The target is a bacterial glyoxalase, bound here by a 74-residue minibinder.

Target: MQFNHVANRVNSSHSDIVVDMFVQQLGFVELRRTESAVWLRQPGANVDLQLSRSDTGHRDHDRERSQISFLSDTPEADLDRLASWCAARGLPAHVGAYSDREFFLDVPAAFVDFVIEAMLPELAAYDVVV

Starting binder: SLKLVYKIIATGTDELGKTKTSSYYAPYTDDPEEAQRIIDDYMAWFKRKVEESLDEEERKYRWTYTYEVEVLLN

Co-folded model of the target and the binder:
Amino acid sequence: MQFNHVANRVNSSHSDIVVDMFVQQLGFVELRRTESAVWLRQPGANVDLQLSRSDTGHRDHDRERSQISFLSDTPEADLDRLASWCAARGLPAHVGAYSDREFFLDVPAAFVDFVIEAMLPELAAYDVVV
Amino acid sequence: SLKLVYKIIATGTDELGKTKTSSYYAPYTDDPEEAQRIIDDYMAWFKRKVEESLDEEERKYRWTYTYEVEVLLN
């Protein structure tokens, strides 16, 4: 079996803004779109992100279970920029810290079952060769 | 054209004066008659969100809430 994609849910009323954030601000490419979902891939990745439209409100418990995580030399500043970008488009956004090296972005009206995480590359420096 | 947002900042301060922060970015309004009410609503919501998520040690911090208008250059 080969790892192909992961799926997370976005509020259907705000899904276009979230897709635009991934494409325009995070450099993803839209691969496929249906009435129910959008498939995105960041160039150089070999796994897709599926954003499924949902009418369900967000649940804090679901957010604690899923993180879409990125490496950045400036993780807090990058999430602040995304949050500001969202707020300018009518979506309030929350930036917090898990530690001094890893931070989260939540968009409560739009992110149903996930948060975005950004962390310093040193946290992904593994001894294992893949 | 300039775009504006509100940035609401929660600042926790411990007994040693060390701080930790969390930020809430929210849509701007150019209606001066509504602005303070909308800011107050954002601050009340964010205060509730932060205080519901505090663990036992974080509750010992003194938490203050401020806001500023942030300019986005596009």

Every structure and every effect described below was computed by a structure prediction model; nobody has measured binding.

The first mutant carried K3E. Position 3 lies on the binder's first strand, where the starting lysine sat close to the target's R89, one positive charge near another. The edit was predicted to stabilize the complex, so K3E became the current lead. The new glutamate packed against target A88, while the binder's E70 lost its hydrogen bond to target S84. The likely benefit is electrostatic: an acid suits the neighborhood of an arginine better than a second base does.

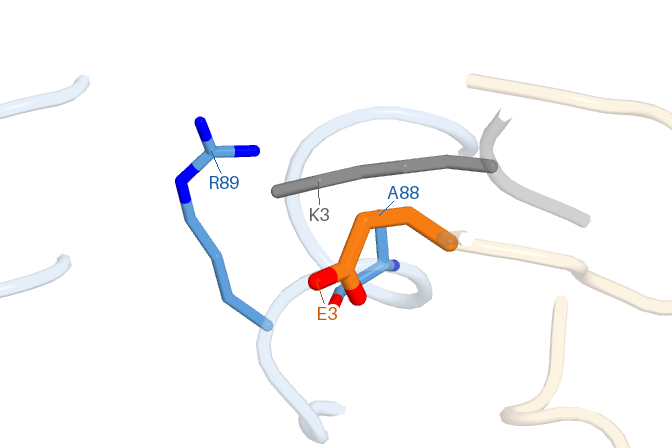
K3E in close-up, with the old side chain gray, the new one orange, and target residues A88 and R89 blue. Only one of the repeated predictions is pictured each time, with dashes for its possible hydrogen bonds; only those that persist from model to model count as bonds in the text.

Next came T21K/W45Y. T21, on the binder's second strand, had no steady contact with the target; W45, on its helix, packed against target H94. Together the edits were expected to help, and both were carried into the current lead alongside K3E. K21 still made no steady contact, and Y45 kept an aromatic ring against H94. The contacts therefore do not explain the gain, and the pair cannot be split into separate contributions.

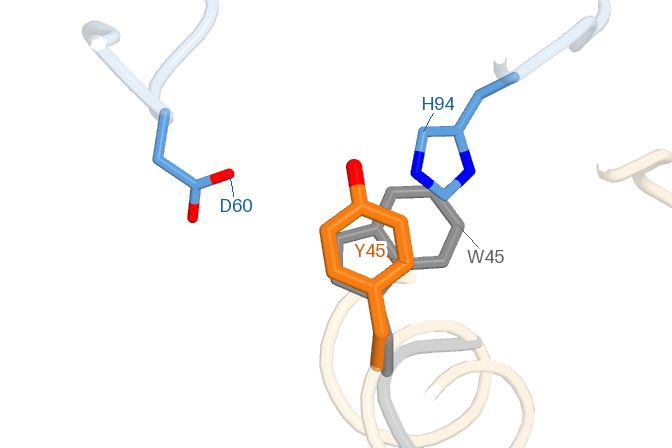
W45Y in close-up, with target residues D60 and H94.

The third mutant, E3K, put lysine back at position 3 while keeping K21 and Y45. In the current lead, E3 packed against target A88. The reversal was predicted to destabilize the complex strongly, and the lead stayed as it was. K3 still packed against A88 but again sat near R89 with a like charge. Elsewhere, Y42 and Y45 lost their packing on target H94, while F46 gained some there. Charge repulsion is the simplest explanation, and it agrees with the first comparison.

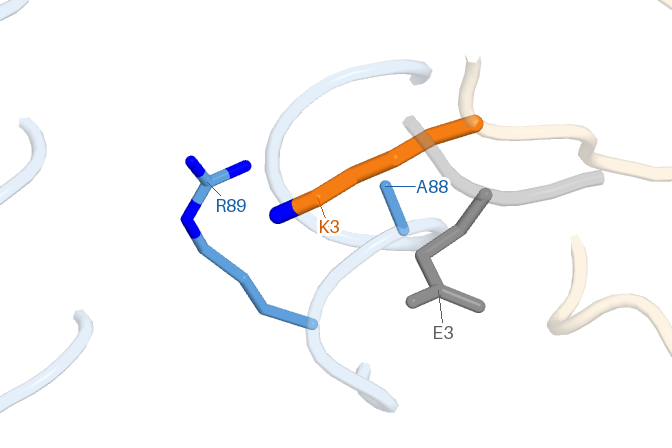
E3K in close-up, with target residues A88 and R89.

D55T changed a loop residue of the binder that had no steady contact with the target. The model expected almost no change in binding, and the edit was not kept. T55 made no steady contact either, which fits a position that takes little part in the interface.

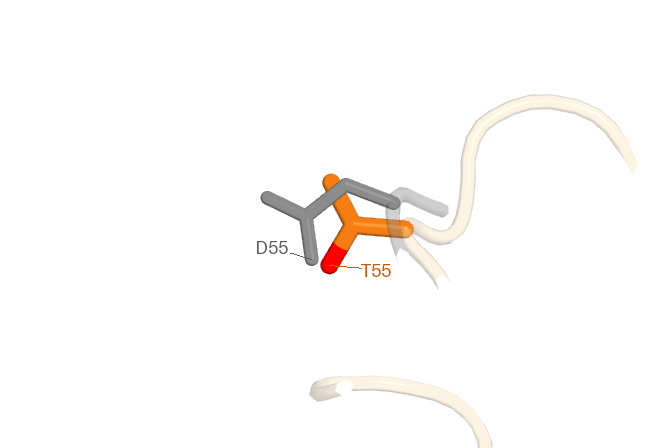
D55T in close-up, with no target residue near enough to be drawn.

Y67K also altered a residue without a steady target contact, this time on the binder's third strand. Here the complex was predicted to be strongly destabilized, and the edit was dropped. K67 touched the target no more than Y67 had, so the interface offers no explanation. One possibility is that the aromatic ring supports the binder's own fold, but the contacts cannot confirm it.

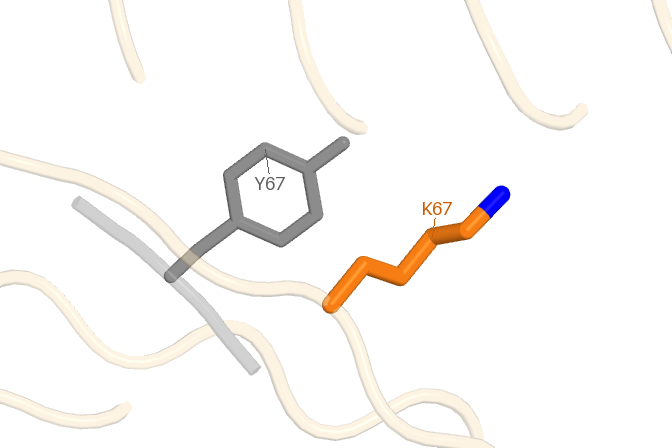
Y67K in close-up, with the old binder laid onto the new pose and no target residue near enough to be drawn.

Y24F/A26I changed two residues on the second strand. Y24 packed against target P92, A93 and H94, while the small A26 only grazed A87 and P92. This mutant was expected to hurt binding, so neither edit was kept. F24 held on to H94 but lost P92 and A93, and I26 gained nothing over alanine. Y42 and Y45 also came away from H94. The lost packing probably contributed, though the two edits cannot be separated here.

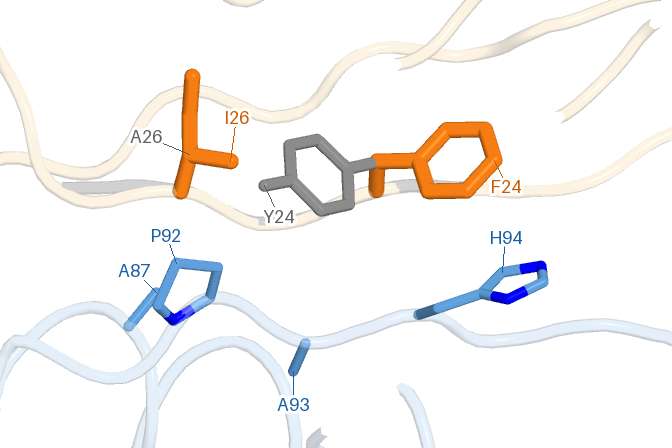
Y24F/A26I in close-up, with target residues A87, P92, A93 and H94.

A26L tested position 26 alone, replacing that small, lightly touching alanine with a larger greasy side chain. It too was predicted to destabilize the complex, and A26 remained. L26 did pack against target P92, so an added contact did not bring a better result. Perhaps the extra bulk fits poorly in this spot.

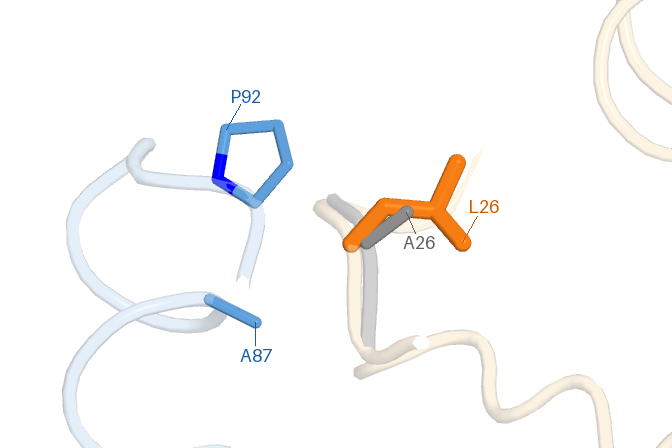
A26L in close-up, with target residues A87 and P92.

Y25F/N74D paired a second-strand edit with one on the third strand. Y25 was a busy residue: it hydrogen-bonded to target D80, packed against D80, A83, S84 and V95, and paired with A93 through its backbone. N74 hydrogen-bonded to S84 and packed against S84 and A88. The predicted effect was close to nil, and the current lead was retained. F25 lost the hydrogen bond but kept the packing and the backbone pairing, D74 kept all of N74's contacts, and the binder's K7 formed a salt bridge with D80. That new bridge may have made up for the missing hydroxyl.

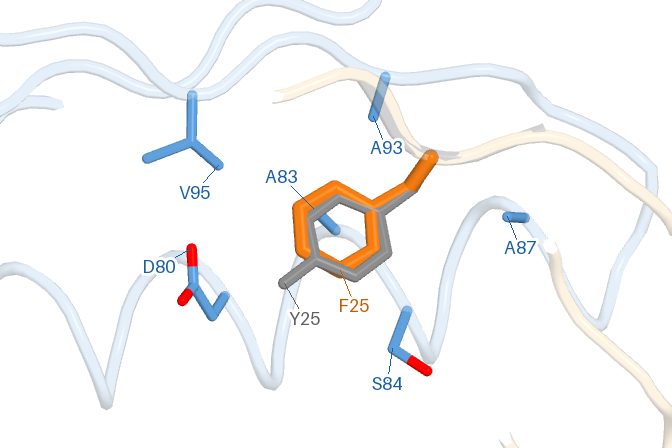
Y25F in close-up, with target residues D80, A83, S84, A87, A93 and V95.

S22A removed a second-strand hydroxyl whose side chain hydrogen-bonded to the backbone of target V95. Binding was expected to stay about the same, and S22 stayed in the lead. A22 could only brush against V95. This one polar contact seems to add little to the predicted affinity.

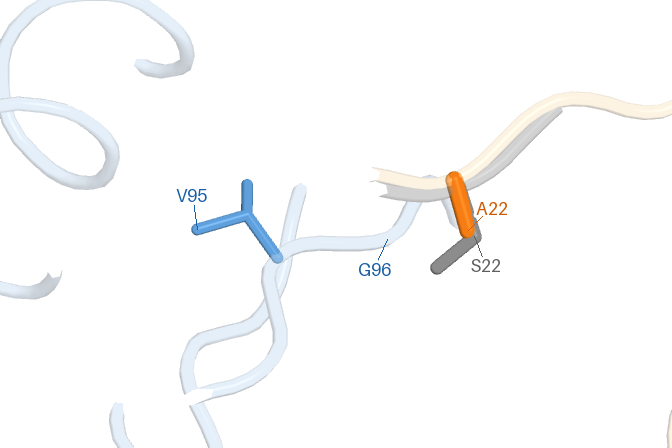
S22A in close-up, with target residues V95 and G96.

Y25N returned to position 25, this time swapping the ring that touched D80, A83, S84 and V95 for a short polar side chain. The edit was predicted to destabilize the complex and was not adopted. N25 still packed against A83 and S84 and kept its backbone pairing with A93, but lost D80 and V95. K7 again bridged to D80, as it had beside F25. The difference between the two mutants therefore points to the aromatic ring, rather than its hydroxyl, as the important part.

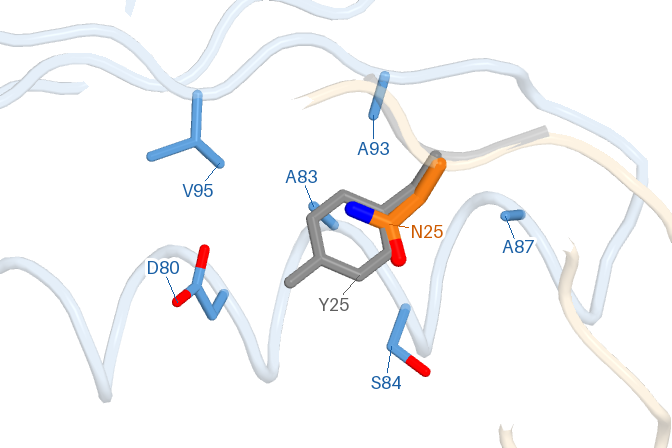
Y25N in close-up, with target residues D80, A83, S84, A87, A93 and V95.

Y42H/E52L altered two helix residues. Y42 packed against target H94, and E52 lightly touched H61. The pair was expected to hurt, leaving the current lead in place. H42 packed against P92 instead of H94, and L52 made no steady contact. Y45 also lost its hold on H94, although F46 gained one. A smaller, more polar ring at position 42 may be a weaker partner for this surface, but E52L could share the blame.

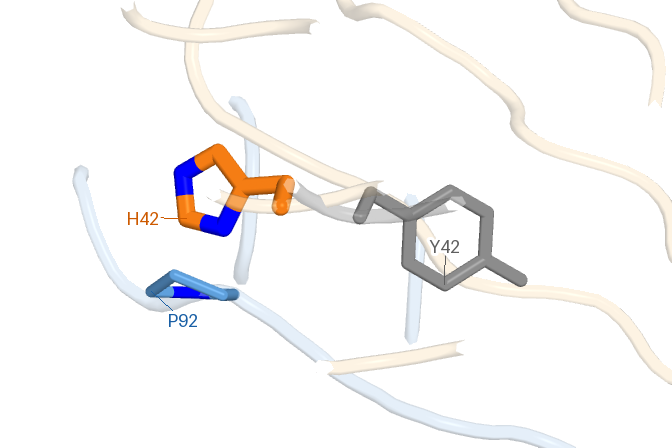
Y42H in close-up, with the old binder laid onto the new pose and target residue P92.

P27L replaced a second-strand proline that packed against target G90 and P92. A strong destabilization was predicted, and the proline was kept. L27 packed against A88 instead, and Y42 and N74 lost contacts of their own. Greasiness alone evidently did not replace what proline provided; its rigid, compact shape may matter.

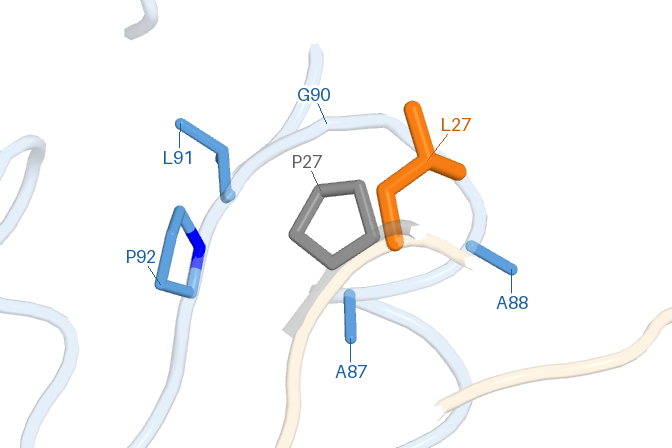
P27L in close-up, with target residues A87, A88, G90, L91 and P92.

E3K/K21T restored the starting residues at two positions while leaving Y45 in place. E3 packed against target A88, and K21 had no steady contact. The double reversal was predicted to destabilize the complex, so E3 and K21 both stayed. K3 once more sat near R89, and T21 barely reached target E76. The returning like charge is again a reasonable cause, though K21T cannot be judged on its own.

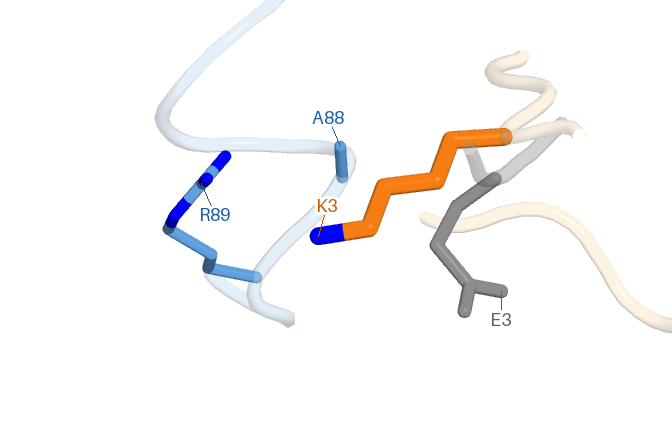
E3K in close-up from the E3K/K21T mutant, with target residues A88 and R89.

K7E/P27R joined a first-strand edit to another change at the proline. K7 lay lightly against target D80, and P27 packed against G90 and P92. The model expected this pair to hurt severely, and it was set aside. The binder shifted on the target, E7 lost touch with D80, and R27 kept G90 but not P92. Placing an acid near acidic D80 is unfavorable in principle, yet the damage cannot be divided between the edits.

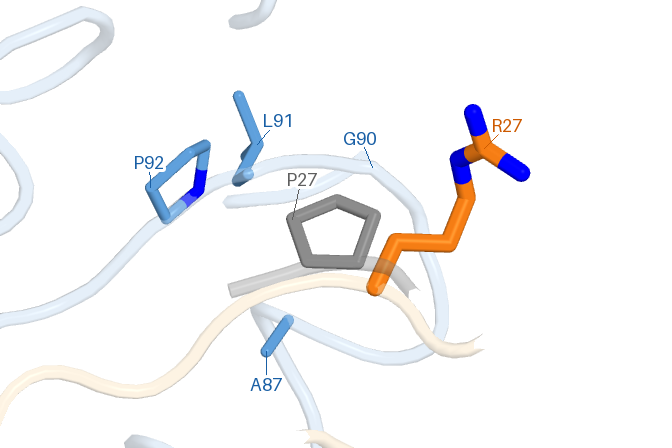
P27R in close-up from the K7E/P27R mutant, with target residues A87, G90, L91 and P92.

P27G tried the smallest residue in place of the proline that held G90 and P92. It was predicted to destabilize the complex greatly, and P27 stayed once more. G27 barely met A87, the binder shifted, and Y42 and Y45 came off H94. Glycine has no side chain to pack and adds flexibility, either of which could be responsible.

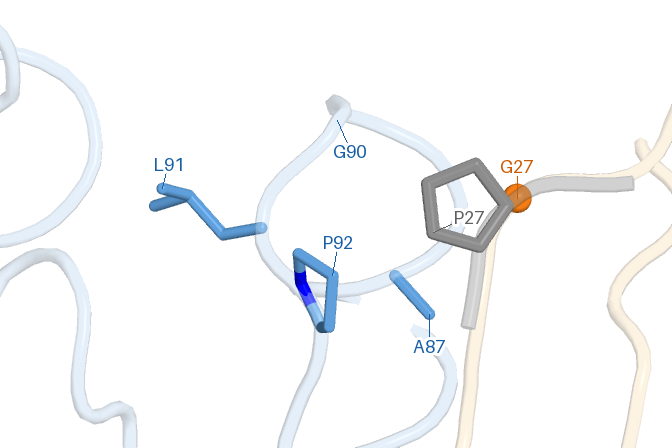
P27G in close-up, with target residues A87, G90, L91 and P92.

Y24Q/E52K replaced the tyrosine packed against target P92, A93 and H94, along with the helix glutamate that lightly touched H61. The complex was predicted to be strongly destabilized, and the current lead was unchanged. Q24 reached only H94, and K52 made no steady contact. Losing the aromatic surface at position 24 is a plausible cause, with E52K as a possible contributor.

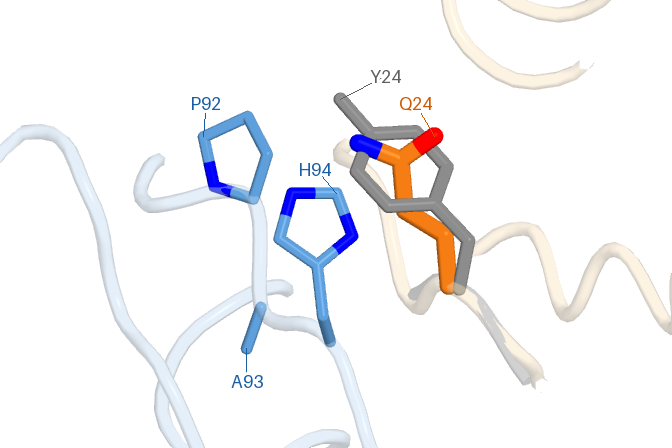
Y24Q in close-up from the Y24Q/E52K mutant, with target residues P92, A93 and H94.

The best design overall was therefore the second mutant, which differs from the start by K3E, T21K and W45Y and is predicted to bind far better than it.

Final binder: SLELVYKIIATGTDELGKTKKSSYYAPYTDDPEEAQRIIDDYMAYFKRKVEESLDEEERKYRWTYTYEVEVLLN

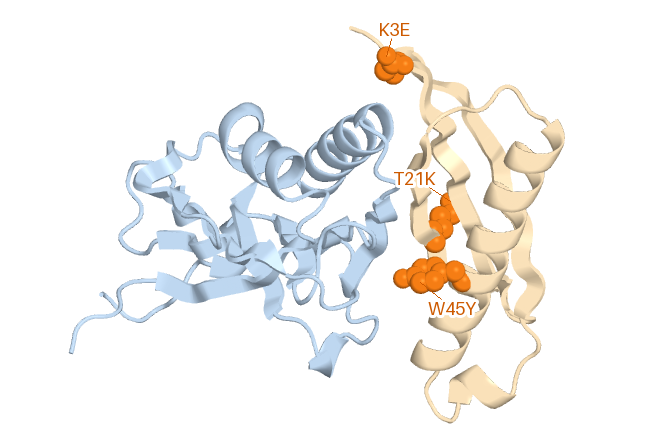
The whole final complex, with the target pale blue, the binder pale orange, and the side chains that differ from the start shown as orange spheres.

Taken together, the predictions favor a binder whose second strand lies along target residues P92 to V95, with its helix adding aromatic side chains against H94. Position 3 wants an acid rather than a lysine, because R89 is close by. Position 27 wants proline: leucine, glycine and, alongside K7E, arginine all fared far worse. Position 25 needs a large aromatic ring; phenylalanine was tolerated together with N74D, but asparagine was not. Tyrosine looks best at 24 and 42, though every replacement there came with a second edit. Position 26 is best left small, since leucine alone was predicted to hurt. The side-chain hydroxyl at 22 appears dispensable, and position 55 tolerant. Y67 should be kept even though its role is unexplained. What to avoid, then, is positive charge beside R89, loss of aromatic surface near H94, and any substitute for the proline against G90 and P92. An extra contact is not proof of a better binder, and a residue far from the target is not always free to change.